Biochemist: Which surface of the target, a DUF6968 domain-containing protein, does this nanobody cover? These are the sequences, each numbered sequentially rather than by an antibody scheme.

Target: MKRDEYVSIRKLSGVRGSGEAVDITVAVGIPYRDEKMDSWACPVKAEGLFKKLADQHGIDSWQAFRLCQKLVVSLLHDFLDKGGKLYIFGEDKEMTYEEIEEFF

Starting nanobody: QVQLVESGGGLVQPGGSLRLSCAASGFTFRDANMNWYRQVPGQGLEWVTSINQNGLSSYADSVKGRFTVSRDNPKSTVSLQMNSLKPEDTGVYYCMALSSKKKLGIHWGQGTQVTVSS

Folding the sequences together gives this model.
């Protein structure tokens, strides 16, 4: 499988502290062996927030995938810390810090 | 308390060089994967380069051959040597640490401004 194929995708609606609306897509791909970095790597994206995210690297495929999920949670929490609000796409209930950690 | 403090940004002419530094504290630096990201005007944050705990590094295509990342574990610092700078390299550069051992954590610095302009 190629590293630009994603297997876990979730859409969100966001409103920045400024009031600007942003559509966010977070996704985690399929872990792969990165011989140059001597590690397992996993693609991750957060479109709307980042143009490009580094592949996350772990000791094995499990850890690499898990680090991608952890990065996503951290980025969404940072969005809230900066005064933003997040919603599951198509829903009007604002997500809490705890719901973000549980869902992502 | 984890801290990452970037320094070394500034104004430079196209073709010039800058060296950014990131001083880290509050975690076991040698176990962390260190990263540089940048916020480019009118665009989102983008990954620039990473250096893992074994000193192996990778680079975004847009900076390969021009930028070199390095780390100094005794000083708990990561550095970014930026050569042959272009106007499109203008942005706020952020240091980011990923710790995958005893404390899984993601930590961001405050950023340092790099401006490439004639």

Structural biologist: The framework lies along the target's loop from F50 to A54, CDR2 covers its M37, and CDR3 meets the helix bearing K70, L71 and S74. Every structure and binding change here is a computed prediction, not an observation.

Biochemist: The binder's N52 rests against target M37 and hydrogen-bonds to its backbone. What does N52→Y do?

Structural biologist: Predicted affinity decreases, so the start remains the parent. Tyrosine touches M37 without the hydrogen bond, and binder L104 loses target K70. The bulky ring may fit poorly here.

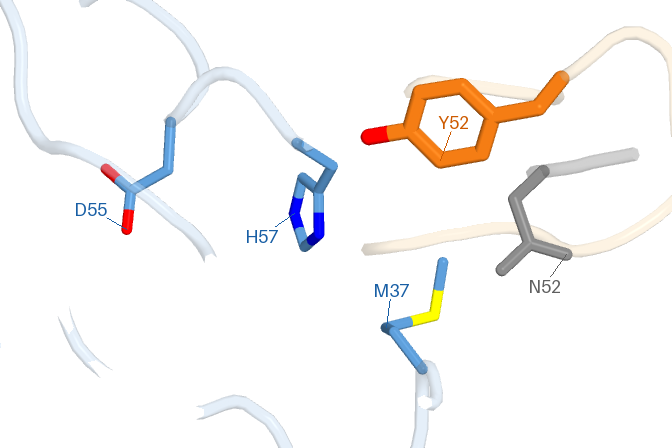
N52→Y near target M37, D55 and H57, with the old side chain gray, the new one orange and target residues blue. Each close-up shows one of several predicted models, with close polar atoms joined by dashes; the text follows the consensus of the predictions, so the two can differ.

Biochemist: And L104→V, where the binder's leucine leans on target K70?

Structural biologist: It is predicted to be tolerated, without a gain, so leucine stays. Valine keeps that contact and adds a backbone hydrogen bond to target S74. A smaller aliphatic side chain apparently suffices.

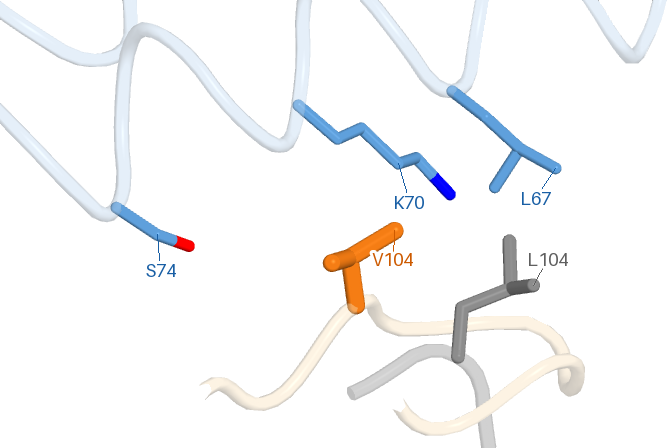
L104→V near target L67, K70 and S74.

Biochemist: Binder S58 contacts target M37, while L98 grazes target Q56. What about S58→E + L98→M?

Structural biologist: This design outperforms in silico and becomes the parent. E58 retains M37 and reaches target H57 with a hydrogen bond, which may outweigh the like charge of nearby target D34. M98 still only grazes Q56, but the mutations' contributions cannot be separated.

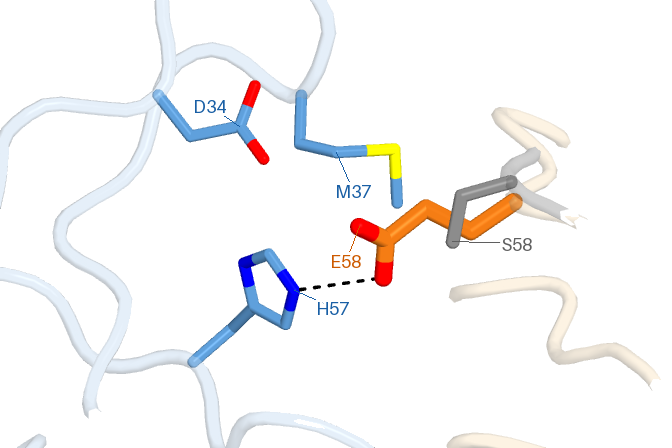
S58→E near target D34, M37 and H57.

Biochemist: Then S57→T + E58→K? The serine brushes target K36 and M37, and the glutamate has those contacts with M37 and H57.

Structural biologist: The pair is predicted to bind more weakly and is dropped. T57 skims M37. K58 forms a salt bridge with target D34 and a hydrogen bond with target Y32, but gives up H57, which may be the more valuable partner.

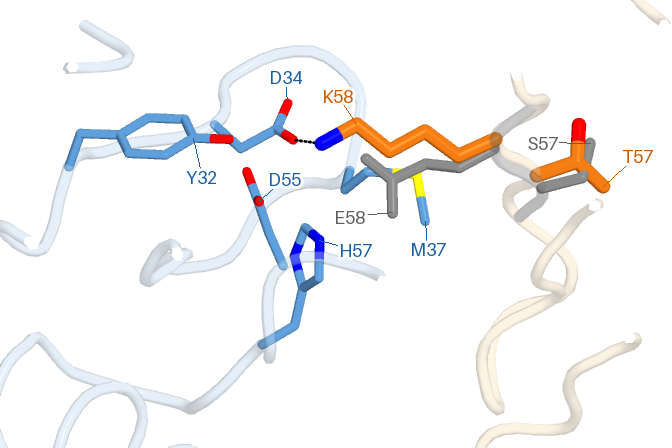
E58→K + S57→T near target Y32, D34, M37, D55 and H57.

Biochemist: In CDR3, neither S100 nor K101 touches the target steadily. How does S100→E + K101→G fare?

Structural biologist: It brings a predicted gain and is carried forward. E100 and G101 lightly touch target L67 and K70, respectively. Binder L104 gains a backbone hydrogen bond to target S74, though binder Q43 loses packing against target K51. Less positive charge near K70, or glycine's flexibility, could help the loop settle.

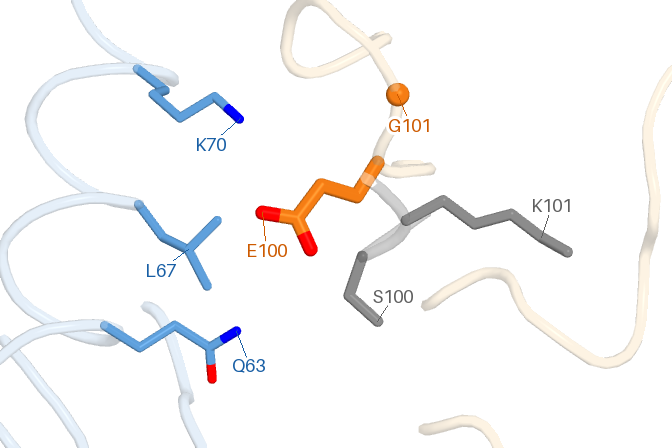
S100→E + K101→G near target Q63, L67 and K70.

Biochemist: Consider S50→D + S57→R + E58→I + L104→S. The serines skim target A54, K36 and M37, E58 holds M37 and H57, and L104 contacts K70, L71 and S74.

Structural biologist: That is predicted to be severely damaging, and the parent stands. No reliable binding arrangement emerges, so new contacts are unknown. Removing both the H57 hydrogen bond and leucine's hydrophobic surface could be costly, but no single mutation can be blamed.

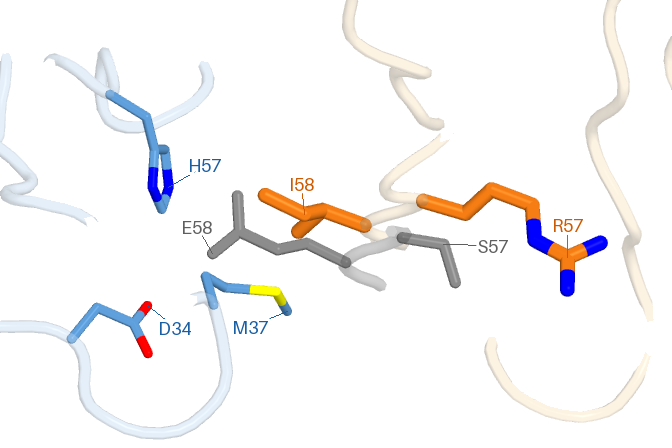
E58→I + S57→R near target D34, M37 and H57.

Biochemist: What about S57→W alone, replacing the serine at the edge of target K36 and M37?

Structural biologist: It underperforms in silico and is set aside. Tryptophan lies against K36, but over in CDR3, I106 loses target L75. Accommodating the ring may shift the whole binder.

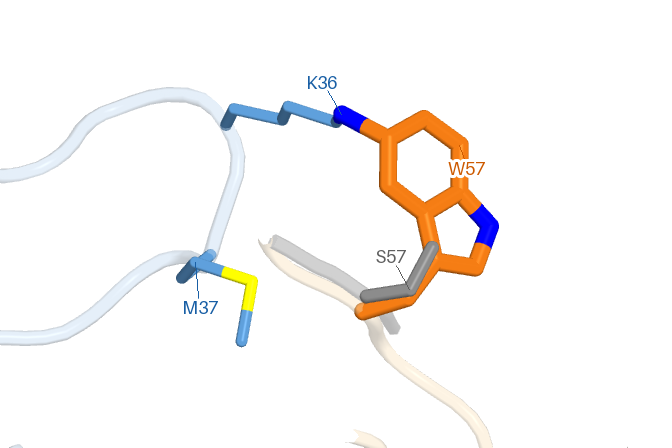
S57→W near target K36 and M37.

Biochemist: Binder L56 sits against target M37, beside the same serine. And with L56→V + S57→A?

Structural biologist: A predicted loss, so neither is kept. V56 still contacts M37, and A57 still brushes K36 and M37. The contacts don't explain this result.

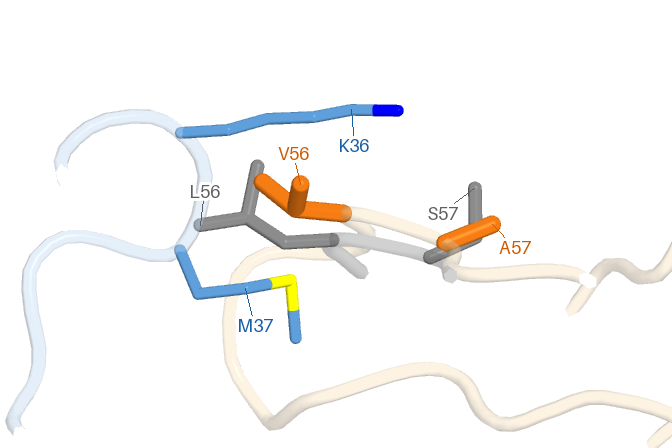
L56→V + S57→A near target K36 and M37.

Biochemist: Binder S50 and E100 just reach target A54 and L67, respectively. What happens with S50→L + E100→D?

Structural biologist: Predicted affinity decreases sharply, and the parent is unchanged. L50 presses against target M37 and H57, while D100 grazes target Q63. Binder N52 and M98 gain contacts, but E58 loses its packing with H57, and L104 loses target L71 and S74. Leucine may crowd E58, although the shorter acid could also disturb CDR3.

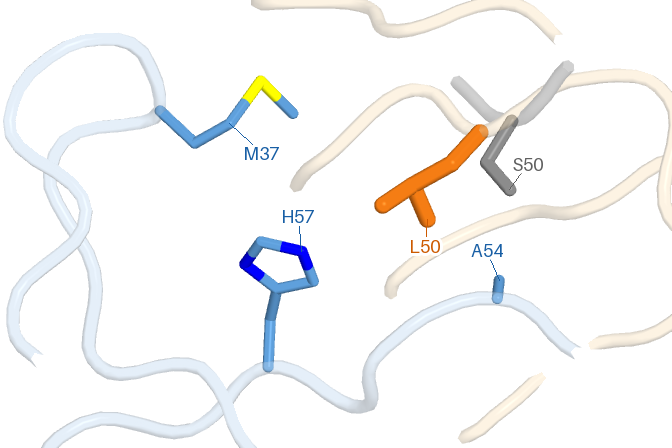
S50→L near target M37, A54 and H57.

Biochemist: And S99→E, at a binder position with no persistent target contact?

Structural biologist: It is predicted to bind more tightly and becomes the parent. Glutamate makes no persistent contact either, so any explanation, such as loop shape or longer-range electrostatics, is speculative.

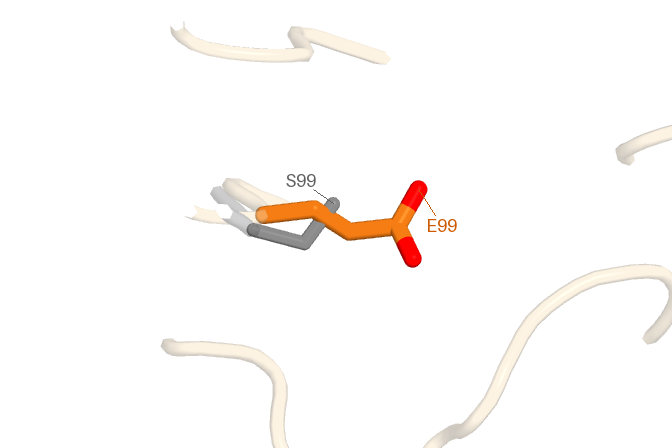
S99→E, with no target residue close enough to be drawn.

Biochemist: Binder S57 now skims only target M37, and K103 forms a salt bridge with target E101. What of S57→T + K103→R?

Structural biologist: Predicted affinity is essentially unchanged, and neither is adopted. Threonine skims M37 and arginine preserves the bridge, suggesting that either positive side chain serves.

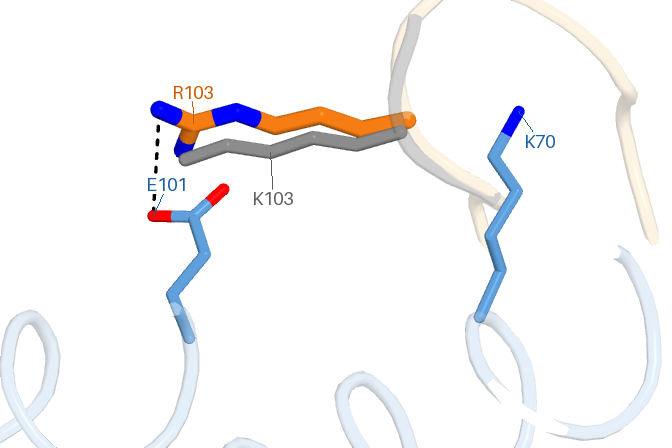
K103→R near target K70 and E101.

Biochemist: How about N52→D + L56→K + S57→T + G105→K? L56 rests on target M37, N52 and S57 now just brush it, and G105 has no steady partner.

Structural biologist: Together they are predicted to be advantageous, and all are carried forward. K56 keeps the M37 contact and hydrogen-bonds to its backbone, plausibly because lysine combines a hydrocarbon stem with a polar tip. T57 brushes M37, D52 and K105 lack steady partners, and E58 now lies near acidic target D55. No one mutation can take the credit.

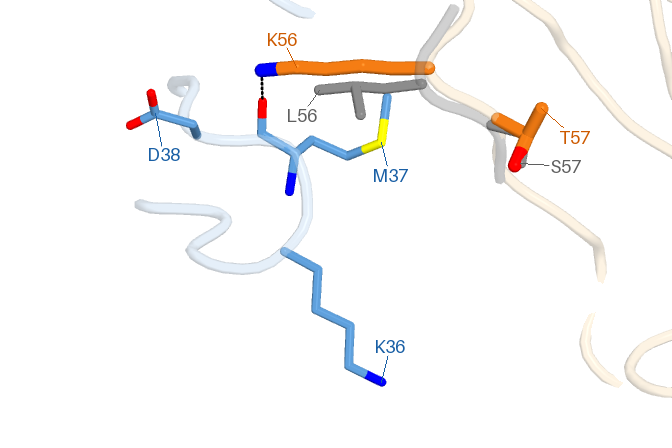
L56→K + S57→T near target K36, M37 and D38.

Biochemist: With T57 grazing target M37 and I106 against target S74, L75 and D78, what does T57→S + I106→L do?

Structural biologist: It performs about equally in silico, so the parent stays. S57 grazes M37, and L106 keeps S74 and L75 while exchanging D78 for target L71. This helical face seems to accept either aliphatic shape.

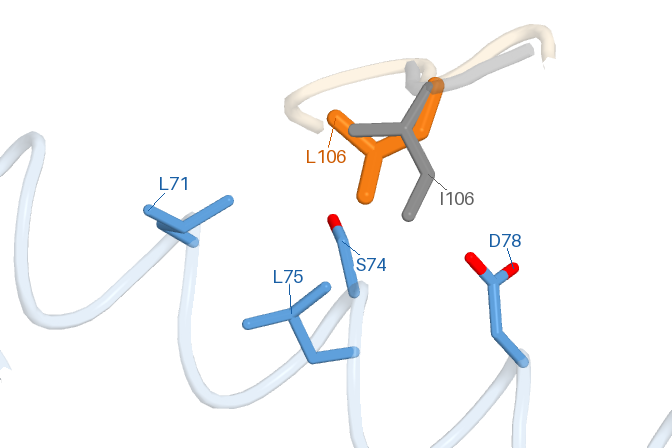
I106→L near target L71, S74, L75 and D78.

Biochemist: Binder K102 makes a backbone hydrogen bond to target K70, and K103 bridges to target E101. And K102→R + K103→R?

Structural biologist: The change is predicted to be neutral, and the lysines remain. R102 only brushes K70, R103 keeps the bridge, and binder E46 gains a salt bridge with target K51. These differences may offset each other.

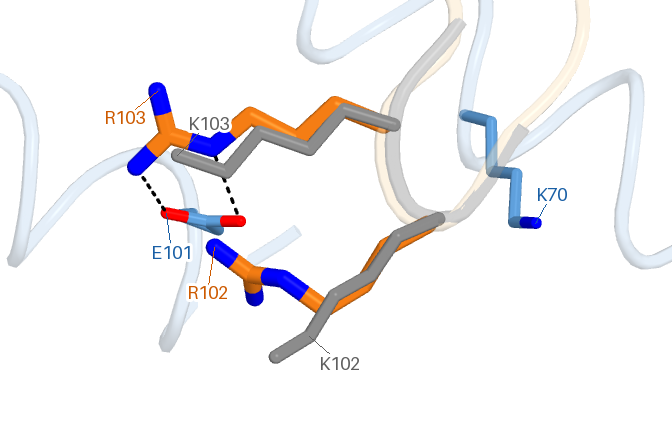
K102→R + K103→R near target K70 and E101.

Biochemist: What about K103→G + L104→F, changing that bridging lysine and the leucine against target K70, L71 and S74?

Structural biologist: A large predicted loss rules the pair out. The salt bridge disappears, and F104 contacts K70 and L71 without the S74 hydrogen bond. Binder E100 and G101 also lose their holds on target L67 and K70. The missing charge, the larger ring or both may unseat CDR3.

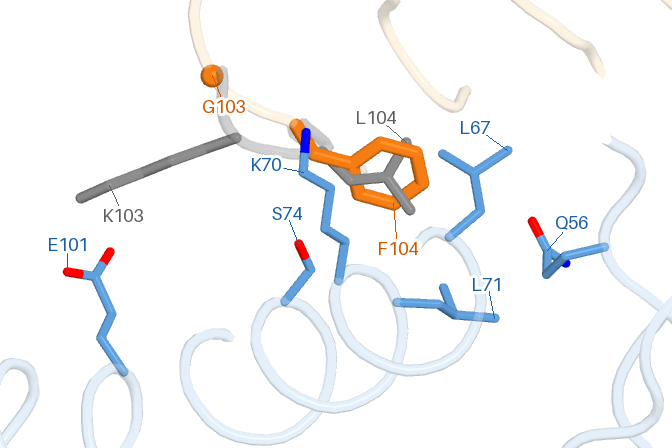
L104→F + K103→G near target Q56, L67, K70, L71, S74 and E101.

Biochemist: And E100→Y + G101→R + K103→P + I106→N? In the parent, these contact the target's L67, K70, E101 and the patch around L75, respectively.

Structural biologist: This design underperforms badly in silico and is discarded, with no trustworthy complex to inspect. It removes the bridging charge, restricts the backbone and puts a polar group where a hydrophobic one sat, any of which could contribute.

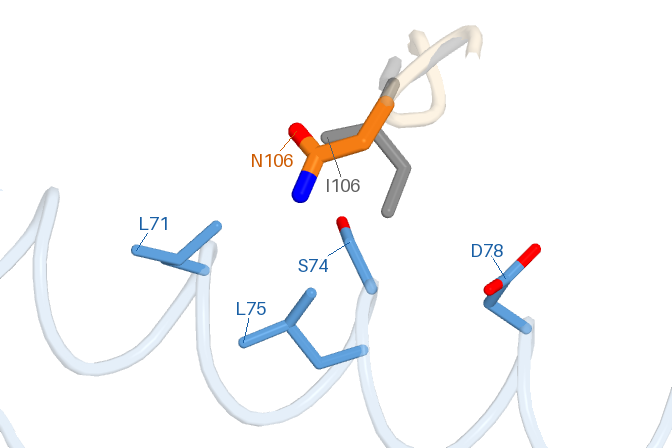
I106→N near target L71, S74, L75 and D78, with the variant overlaid on the parent's pose.

Biochemist: Which design comes out best overall?

Structural biologist: The one carrying N52→D + L56→K + S57→T + S58→E + L98→M + S99→E + S100→E + K101→G + G105→K. It is predicted to bind much more tightly than the start, with a confidently modelled interface.

Its sequence: QVQLVESGGGLVQPGGSLRLSCAASGFTFRDANMNWYRQVPGQGLEWVTSIDQNGKTEYADSVKGRFTVSRDNPKSTVSLQMNSLKPEDTGVYYCMAMEEGKKLKIHWGQGTQVTVSS

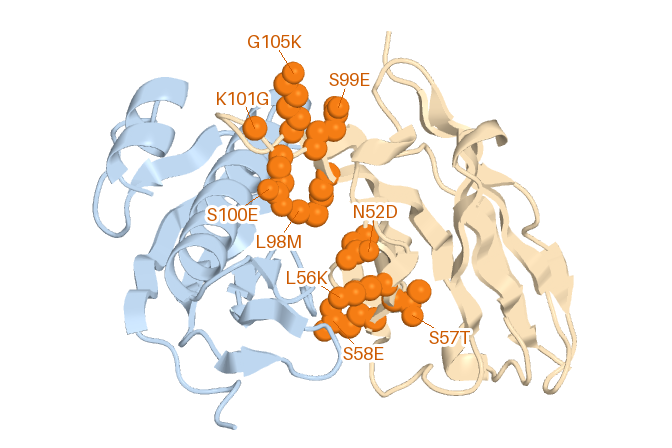
The final complex, with the target pale blue, the binder pale orange and side chains that differ from the start as orange spheres.

Biochemist: So what does this target want from a binder?

Structural biologist: The modelled foundation is the framework, which was never mutated. Binder Y37, L45, W47 and W108 supply aromatic and aliphatic surface to the target's F50 to A54 loop, reinforced by backbone hydrogen bonds.

In CDR2, the predictions favor lysine at 56 against target M37, glutamate at 58 reaching target H57, and serine or threonine at 57. In CDR3, they favor glutamates at 99 and 100, glycine at 101, and lysine or arginine at 103 facing target E101. The target helix suits aliphatic side chains: leucine or valine at binder 104, isoleucine or leucine at 106. Several of these preferences rest on combined mutations.

The predictions disfavor large aromatics at binder 52 and 57 and, less certainly, leucine at 50, lysine at 58 and phenylalanine at 104. Above all, they argue against combinations that sacrifice the salt bridge to target E101 or loosen CDR3's hold on the helix.